# Side-chain swaps in a minibinder against an FHA domain-containing protein

Target, an FHA domain-containing protein: MASLSQLVDNVVVNTFELQQPVIRIGRRPDNNICIDEISVSGQHAVIEVVPNAYLEGTVDFYIVDSNSTNGTFVNDLRVEGRQRLNSNDMIRIGWNEFRFIDEEENALEKTAYILD

Starting binder: SNLTASERRAMQIGLPALQKVFDELGLSTDDIDVNLDEFISFVRSLADKEYGGLSAFLSSIAGLSEAEAQARFEELFRNNADAVREFYDAVAAQ

Backbone model:
């Protein structure tokens, strides 16, 4: 289970479940996640959901900027290619902020920490 | 842009204000997206004329509620409607 939670002044105002193999993000209504705000390009970014070759039944998430006008940022660094997302990453699309949560990654991290 | 985090948050309030003024002027935002560096430069140009600079303008709204800050941006844009229309034309041409 993974999600993007939109933040305004550090308050979650929307949550989007990431349930498709390719999640299109942009201002146009034909995106899977539609952000109706003028700093967002019509087709702004894509999140790709990729089965993990080593952890059967798990997936990895990657983000790619779709040549947006204002760029896509992960933890304040501009995305330049295909970038893997880690749970709790802060994503910025134009001036819109989102928290990425991967509940499966969080569970695996807790298990590894406990087994140390 | 070279805005501080505080200045960026203040400028973020300016985007919905600009969109509202575009709507009031009958300028559709359906097919445009605003380059944020150009937006910052545009607001700076207006603040230079009206308030003695961008830092002075942003300082004048820093203690205001979000609604009051948005109203200040709306006033800035409404007082400069010809410039707003020119900015829209430049954005739409991209």
């Amino acid at each position: 289970m993974a999600s993007l939670s939109q933040l305004v002044d550090n308050v979650v105002v929307n949550t989007f479940e990431l349930q498709q193999p390719v999640i299109r993000i942009g201002r146009r209504p034909d995106n899977n996640i539609c952000i109706d705000e003028i700093s967002v390009s019509g087709q702004h970014a894509v999140i790709e959901v990729v089965p993990n070759a080593y952890l059967e039944g798990t997936v990895d998430f990657y983000i790619v900027d779709s040549n947006s006008t204002n760029g896509t940022f992960v933890n304040d660094l501009r995305v330049e290619g295909r970038q893997r997302l880690n749970s709790n990453d802060m994503i910025r699309i134009g001036w819109n902020e989102f928290r990425f949560i991967d509940e499966e990654e969080n569970a695996l991290e807790k298990t590894a920490y406990i087994l140390d | 842009s070279n805005l501080t985090a505080s200045e960026r948050r203040a400028m973020q309030i300016g985007l919905p204000a600009l969109q509202k003024v575009f709507d009031e002027l009958g300028l559709s935002t359906d097919d445009i997206d605003v380059n944020l560096d150009e937006f910052i430069s545009f607001v700076r140009s207006l603040a230079d004329k009206e308030y003695g600079g961008l830092s002075a303008f942003l300082s004048s709204i820093a203690g205001l509620s979000e609604a009051e800050a948005q109203a200040r941006f709306e006033e800035l844009f409404r007082n400069n409607a010809d410039a707003v229309r020119e900015f829209y034309d430049a954005v739409a041409a991209q």

All structures and binding outcomes here were computed predictions, not measurements.

## L15G+F39N

Benchmarked against the starting design, the L15G+F39N variant ranked lower for predicted binding. Binder L15, in the first helix, had rested against target I38 and W95, and binder F39, in the second, against the same tryptophan. Glycine and asparagine only grazed the target. New contacts elsewhere, including a salt bridge from binder R9 to target D9, apparently could not replace the lost hydrophobic packing. The starting design remained the incumbent.

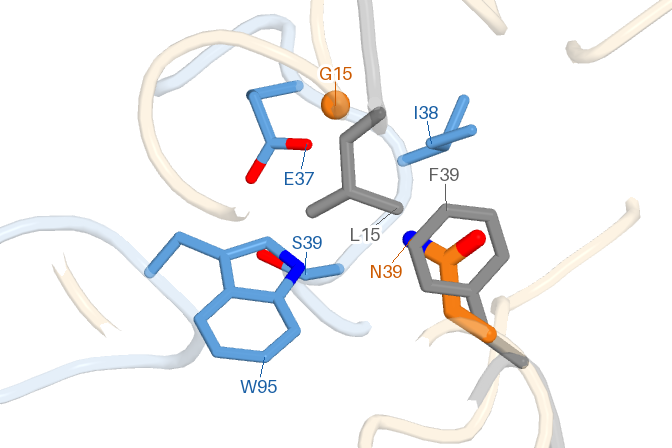
L15G+F39N near target E37, I38, S39 and W95, with old side chains gray, new ones orange and target residues blue. The close-ups each come from a single predicted structure, whose polar contacts are dashed; only those that persist from model to model count as bonds in the text.

## F39Y

Relative to the incumbent, F39Y made the predicted interaction stronger. Tyrosine kept an aromatic ring against target W95 while adding a hydroxyl, and binder Q12 gained a hydrogen bond to that tryptophan's backbone. Preserved packing plus the new bond may explain the gain. This variant became the incumbent.

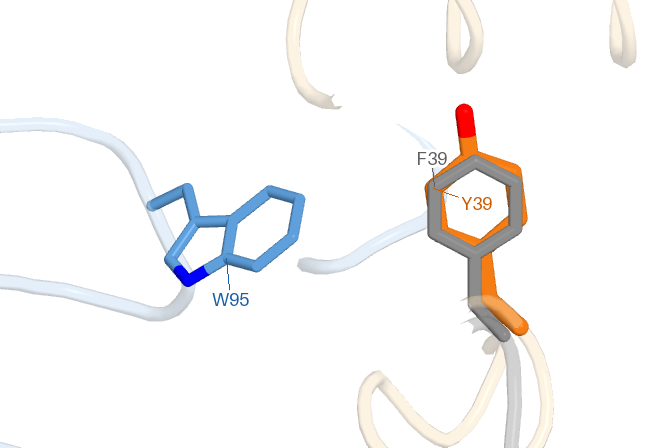
F39Y beside target W95.

## Y39S

When Y39S went into the binder, predicted affinity fell sharply. Serine made no lasting contact in place of the ring that had met target W95, and binder L15 and L36 slipped off target I38 and S39, respectively. A hydroxyl without the ring seemed insufficient, so Y39 stayed.

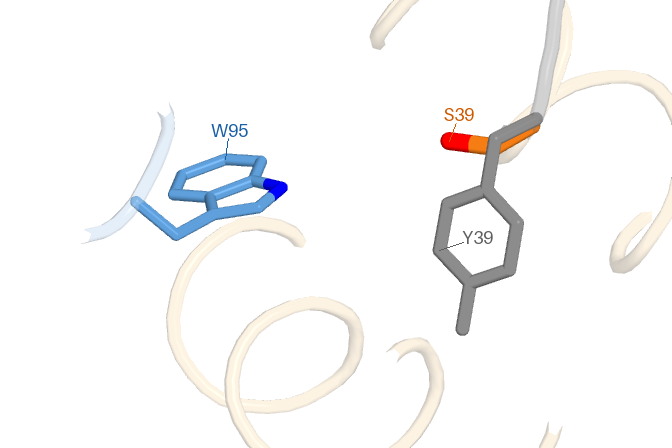
Y39S beside target W95.

## L18V+L36R

The L18V+L36R variant ranked far below the incumbent for predicted binding. Binder position 18 only brushed target I38 with either side chain. Binder L36, in the second helix, had nestled among target S39, N70, G94 and W95. Arginine kept the contacts with N70 and W95 but lost the others and brought a positive charge near target R92. Poorer fit and repulsion were plausible causes, although neither swap was tested alone. Both were dropped.

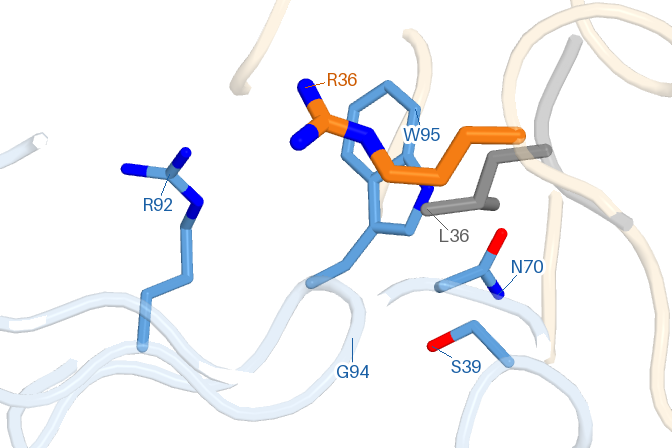
L36R among target S39, N70, R92, G94 and W95.

## R9H+Q19I

Relative to the incumbent, R9H+Q19I weakened the modelled interaction. In the binder's first helix, H9 formed a hydrogen bond to target D9, which arginine had hardly reached, and I19 lay against target I38 as glutamine had. These contacts did not explain the decline, and the pair was discarded.

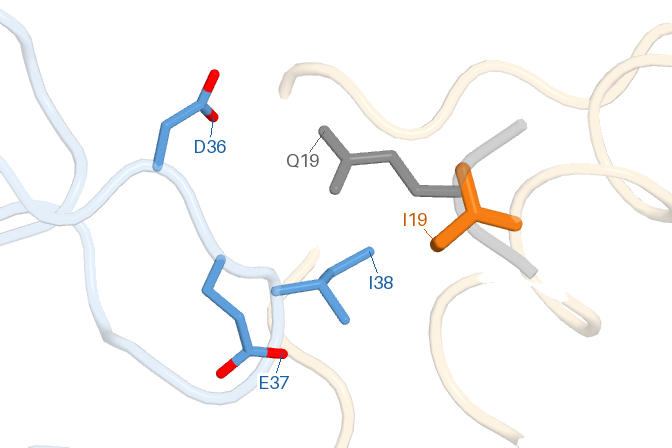
Q19I near target D36, E37 and I38.

## D30Q+V34M

With D30Q+V34M in the binder, computed affinity fell. Both swaps lay in the loop between the first two helices, where position 30 stayed at the fringe of target R27. Like valine, M34 leaned on target I38 and made backbone hydrogen bonds to target I38 and N70. The unchanged contacts left the loss unexplained, and the incumbent stood.

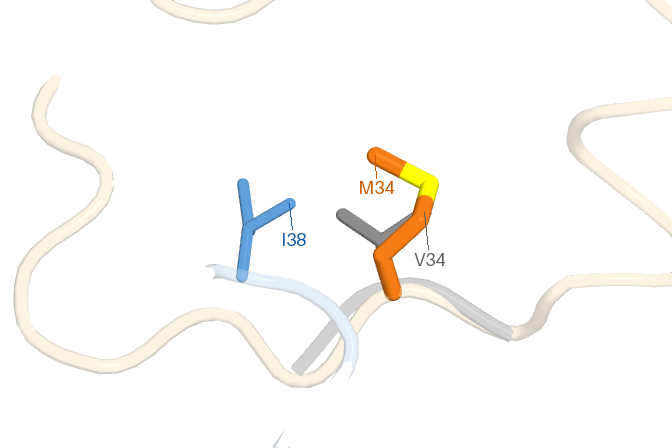
V34M beside target I38.

## N35S

Benchmarked against the incumbent, the N35S variant ranked about equally for predicted binding. Either side chain at this binder loop position only skimmed target T69 and N70, so exchanging small polar residues probably mattered little. The swap was not kept.

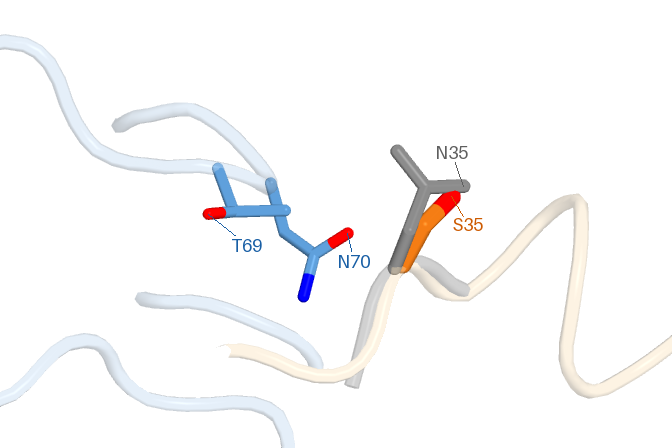
N35S near target T69 and N70.

## I32D

I32D made the predicted interaction neither appreciably stronger nor weaker than the incumbent's. This binder loop residue hydrogen-bonded to target R27 through its backbone before and after. A main-chain bond can survive a drastic side-chain change, which may explain the tolerance. The incumbent kept I32.

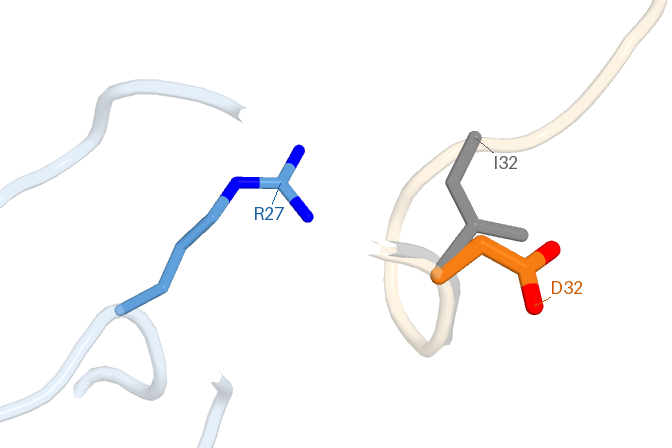
I32D beside target R27.

## P16N+D48S

When P16N+D48S went into the binder, predicted affinity rose. Neither position, in the first and second helices respectively, held a stable target contact before or after. However, binder Q12 gained hydrogen bonds to target E37 and N96, and binder F22 settled against target I38. Proline strains helices, so its removal may have let the first helix sit better, but the two swaps were not separated. Both joined F39Y in the new incumbent.

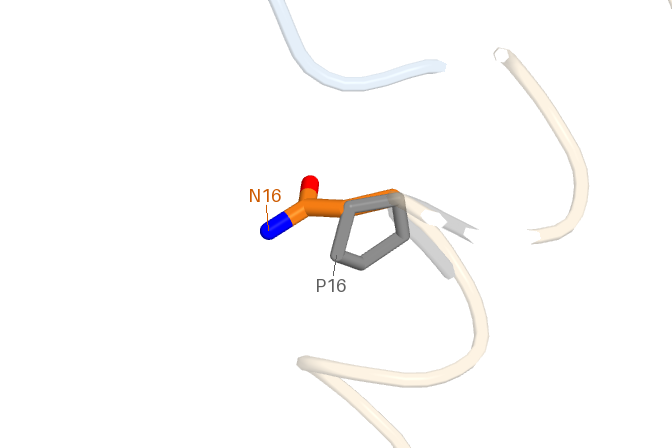
P16N, with no target residue close enough to be drawn.

## R8K+D30M

Against the new incumbent, the R8K+D30M variant ranked lower for predicted binding. Binder R8, in the first helix, had lain against target W95, whereas lysine found no lasting contact. In the binder's loop, M30 only grazed target R27 and P29, much as aspartate had grazed the former. Binder Q12 also lost its bonds to target E37 and N96. Arginine's flat guanidinium group may suit the tryptophan ring, though either swap could have been responsible. Neither was kept.

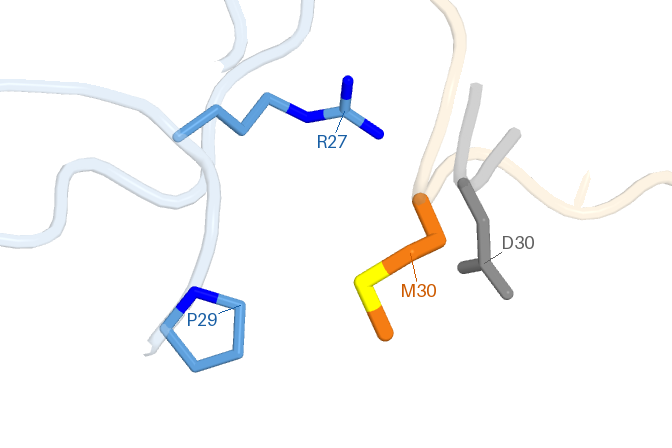
D30M near target R27 and P29.

## D89E

Relative to the incumbent, D89E left the modelled interaction about as strong. This position in the binder's fifth helix engaged the target with neither side chain, and its charge was conserved. The incumbent was unchanged.

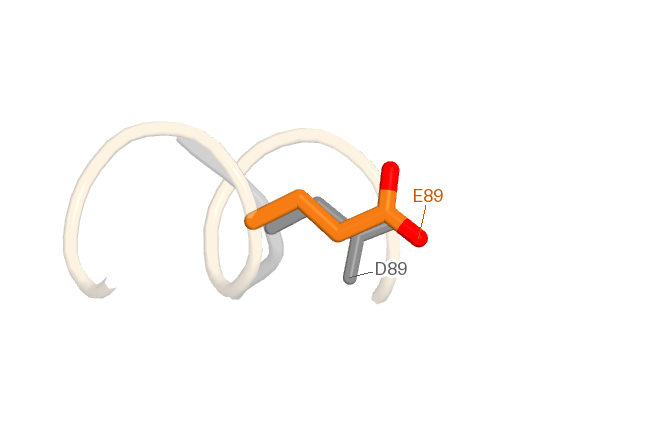
D89E, with no target residue near enough to show.

## Y39D+I40A

Putting Y39D+I40A into the binder sent predicted affinity down steeply. Both second-helix residues had pressed against target W95, and neither replacement held on to the target. Binder L3 also left the tryptophan, while binder Q12 lost bonds to its backbone and to target E37. The result fitted a need for bulky cover around target W95, although I40A's share was not isolated. The variant was set aside.

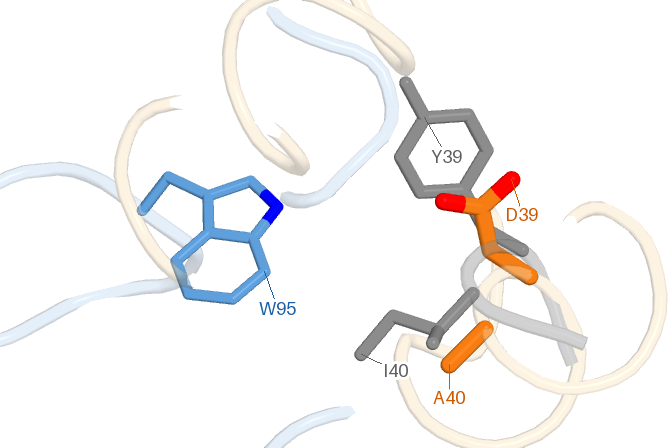
Y39D+I40A beside target W95.

## D33H

The D33H variant ranked below the incumbent for computed binding. In the binder's loop, D33 had hydrogen-bonded to target S41 and T69. Histidine still touched S41 but traded those bonds for one to the backbone of target G42. A carboxylate is a good acceptor for serine and threonine hydroxyls, which probably made it the better match. D33 stayed.

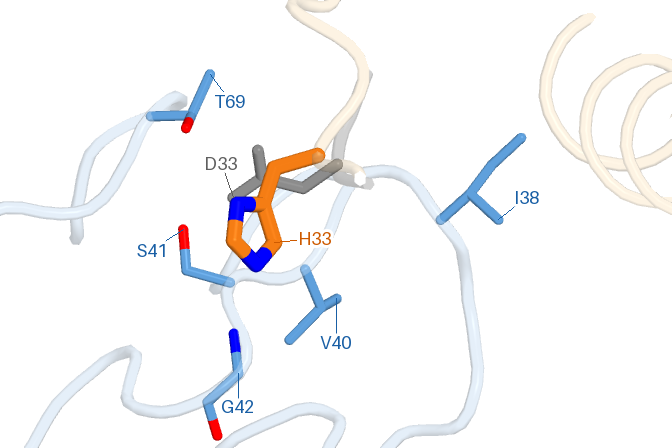
D33H near target S41, G42 and T69.

## M11E

Relative to the incumbent, M11E made the predicted interaction much weaker. Glutamate at this first-helix position still lay against target W95, as methionine had, but binder Q12 lost its bond to the tryptophan's backbone. Partly burying a charge costs favorable contact with water, a likely penalty here. The swap was rejected.

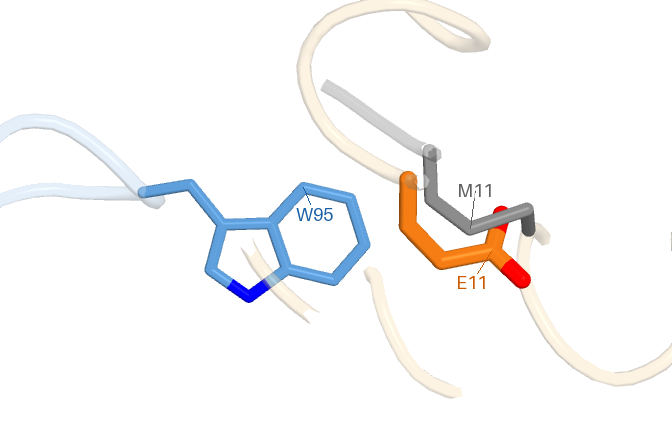
M11E beside target W95.

## M11K

When M11K went into the binder, expected affinity dropped far below the incumbent's. Lysine also stayed against target W95, but binder L3 lost touch with that ring, and binder Q12 and L15 lost contacts with target E37. Since both charges fared badly, methionine's nonpolar character was probably what mattered. M11 was retained.

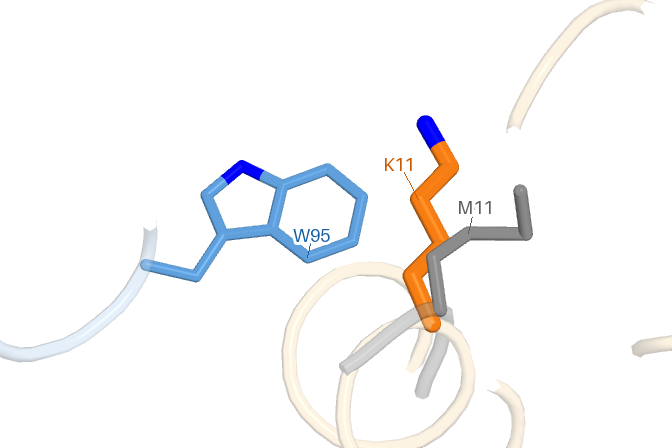
M11K beside target W95.

## D23E+L27K

Benchmarked against the incumbent, the D23E+L27K variant ranked higher for predicted binding. Binder positions 23, in the first helix, and 27, in the following loop, had no persistent target contact in either version. Binder Q12 gained packing against target E37, while binder T29 lost it against target I38. These small shifts did not clearly explain the gain. Both swaps were carried forward.

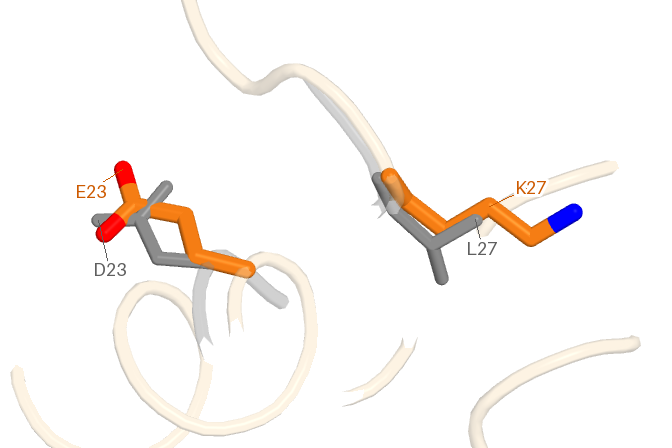
D23E+L27K, with no target residue close enough to appear.

## P16N+D23E+L27K+F39Y+D48S

The last incumbent was the best design overall, ranking far above the start for predicted binding, with a confidently modelled interface.

Final binder: SNLTASERRAMQIGLNALQKVFEELGKSTDDIDVNLDEYISFVRSLASKEYGGLSAFLSSIAGLSEAEAQARFEELFRNNADAVREFYDAVAAQ

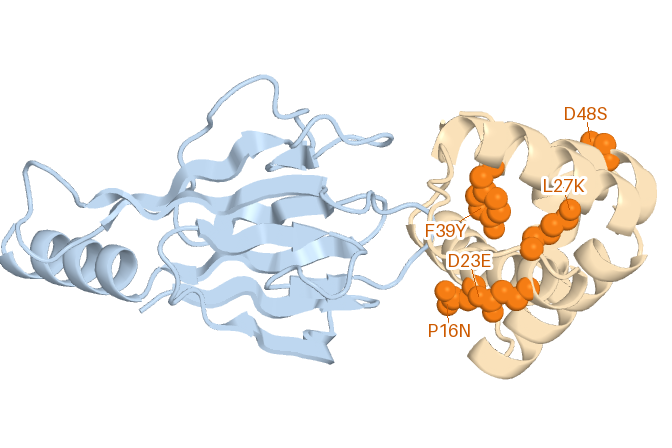
The final complex, with the target pale blue, the binder pale orange and side chains that differ from the start as orange spheres.

## What the predictions favored

The predictions favored a close, largely hydrophobic enclosure for target W95, built from binder L3, R8, M11, Q12, L15, L36, Y39 and I40. Position 39 did best with an aromatic ring, tyrosine ahead of phenylalanine, and position 11 with nonpolar methionine. Support for keeping R8, L15, L36 and I40 came from their contacts and from paired swaps only.

Polar contacts completed the modelled interface. Binder Q12 bonded to target E37, N96 and the W95 backbone, and the carboxylate of binder D33 appeared to suit target S41 and T69. The binder's loop backbone held target R27 through positions 29 and 32, and target I38 and N70 through V34.

The models argued against a charge at binder position 11, small polar residues at 39, histidine at 33 and, less certainly, arginine at 36 near target R92. N35S, I32D and D89E were tolerated without benefit. Positions outside the contact surface also deserved attention, since P16N+D48S and D23E+L27K each improved predicted binding as a pair.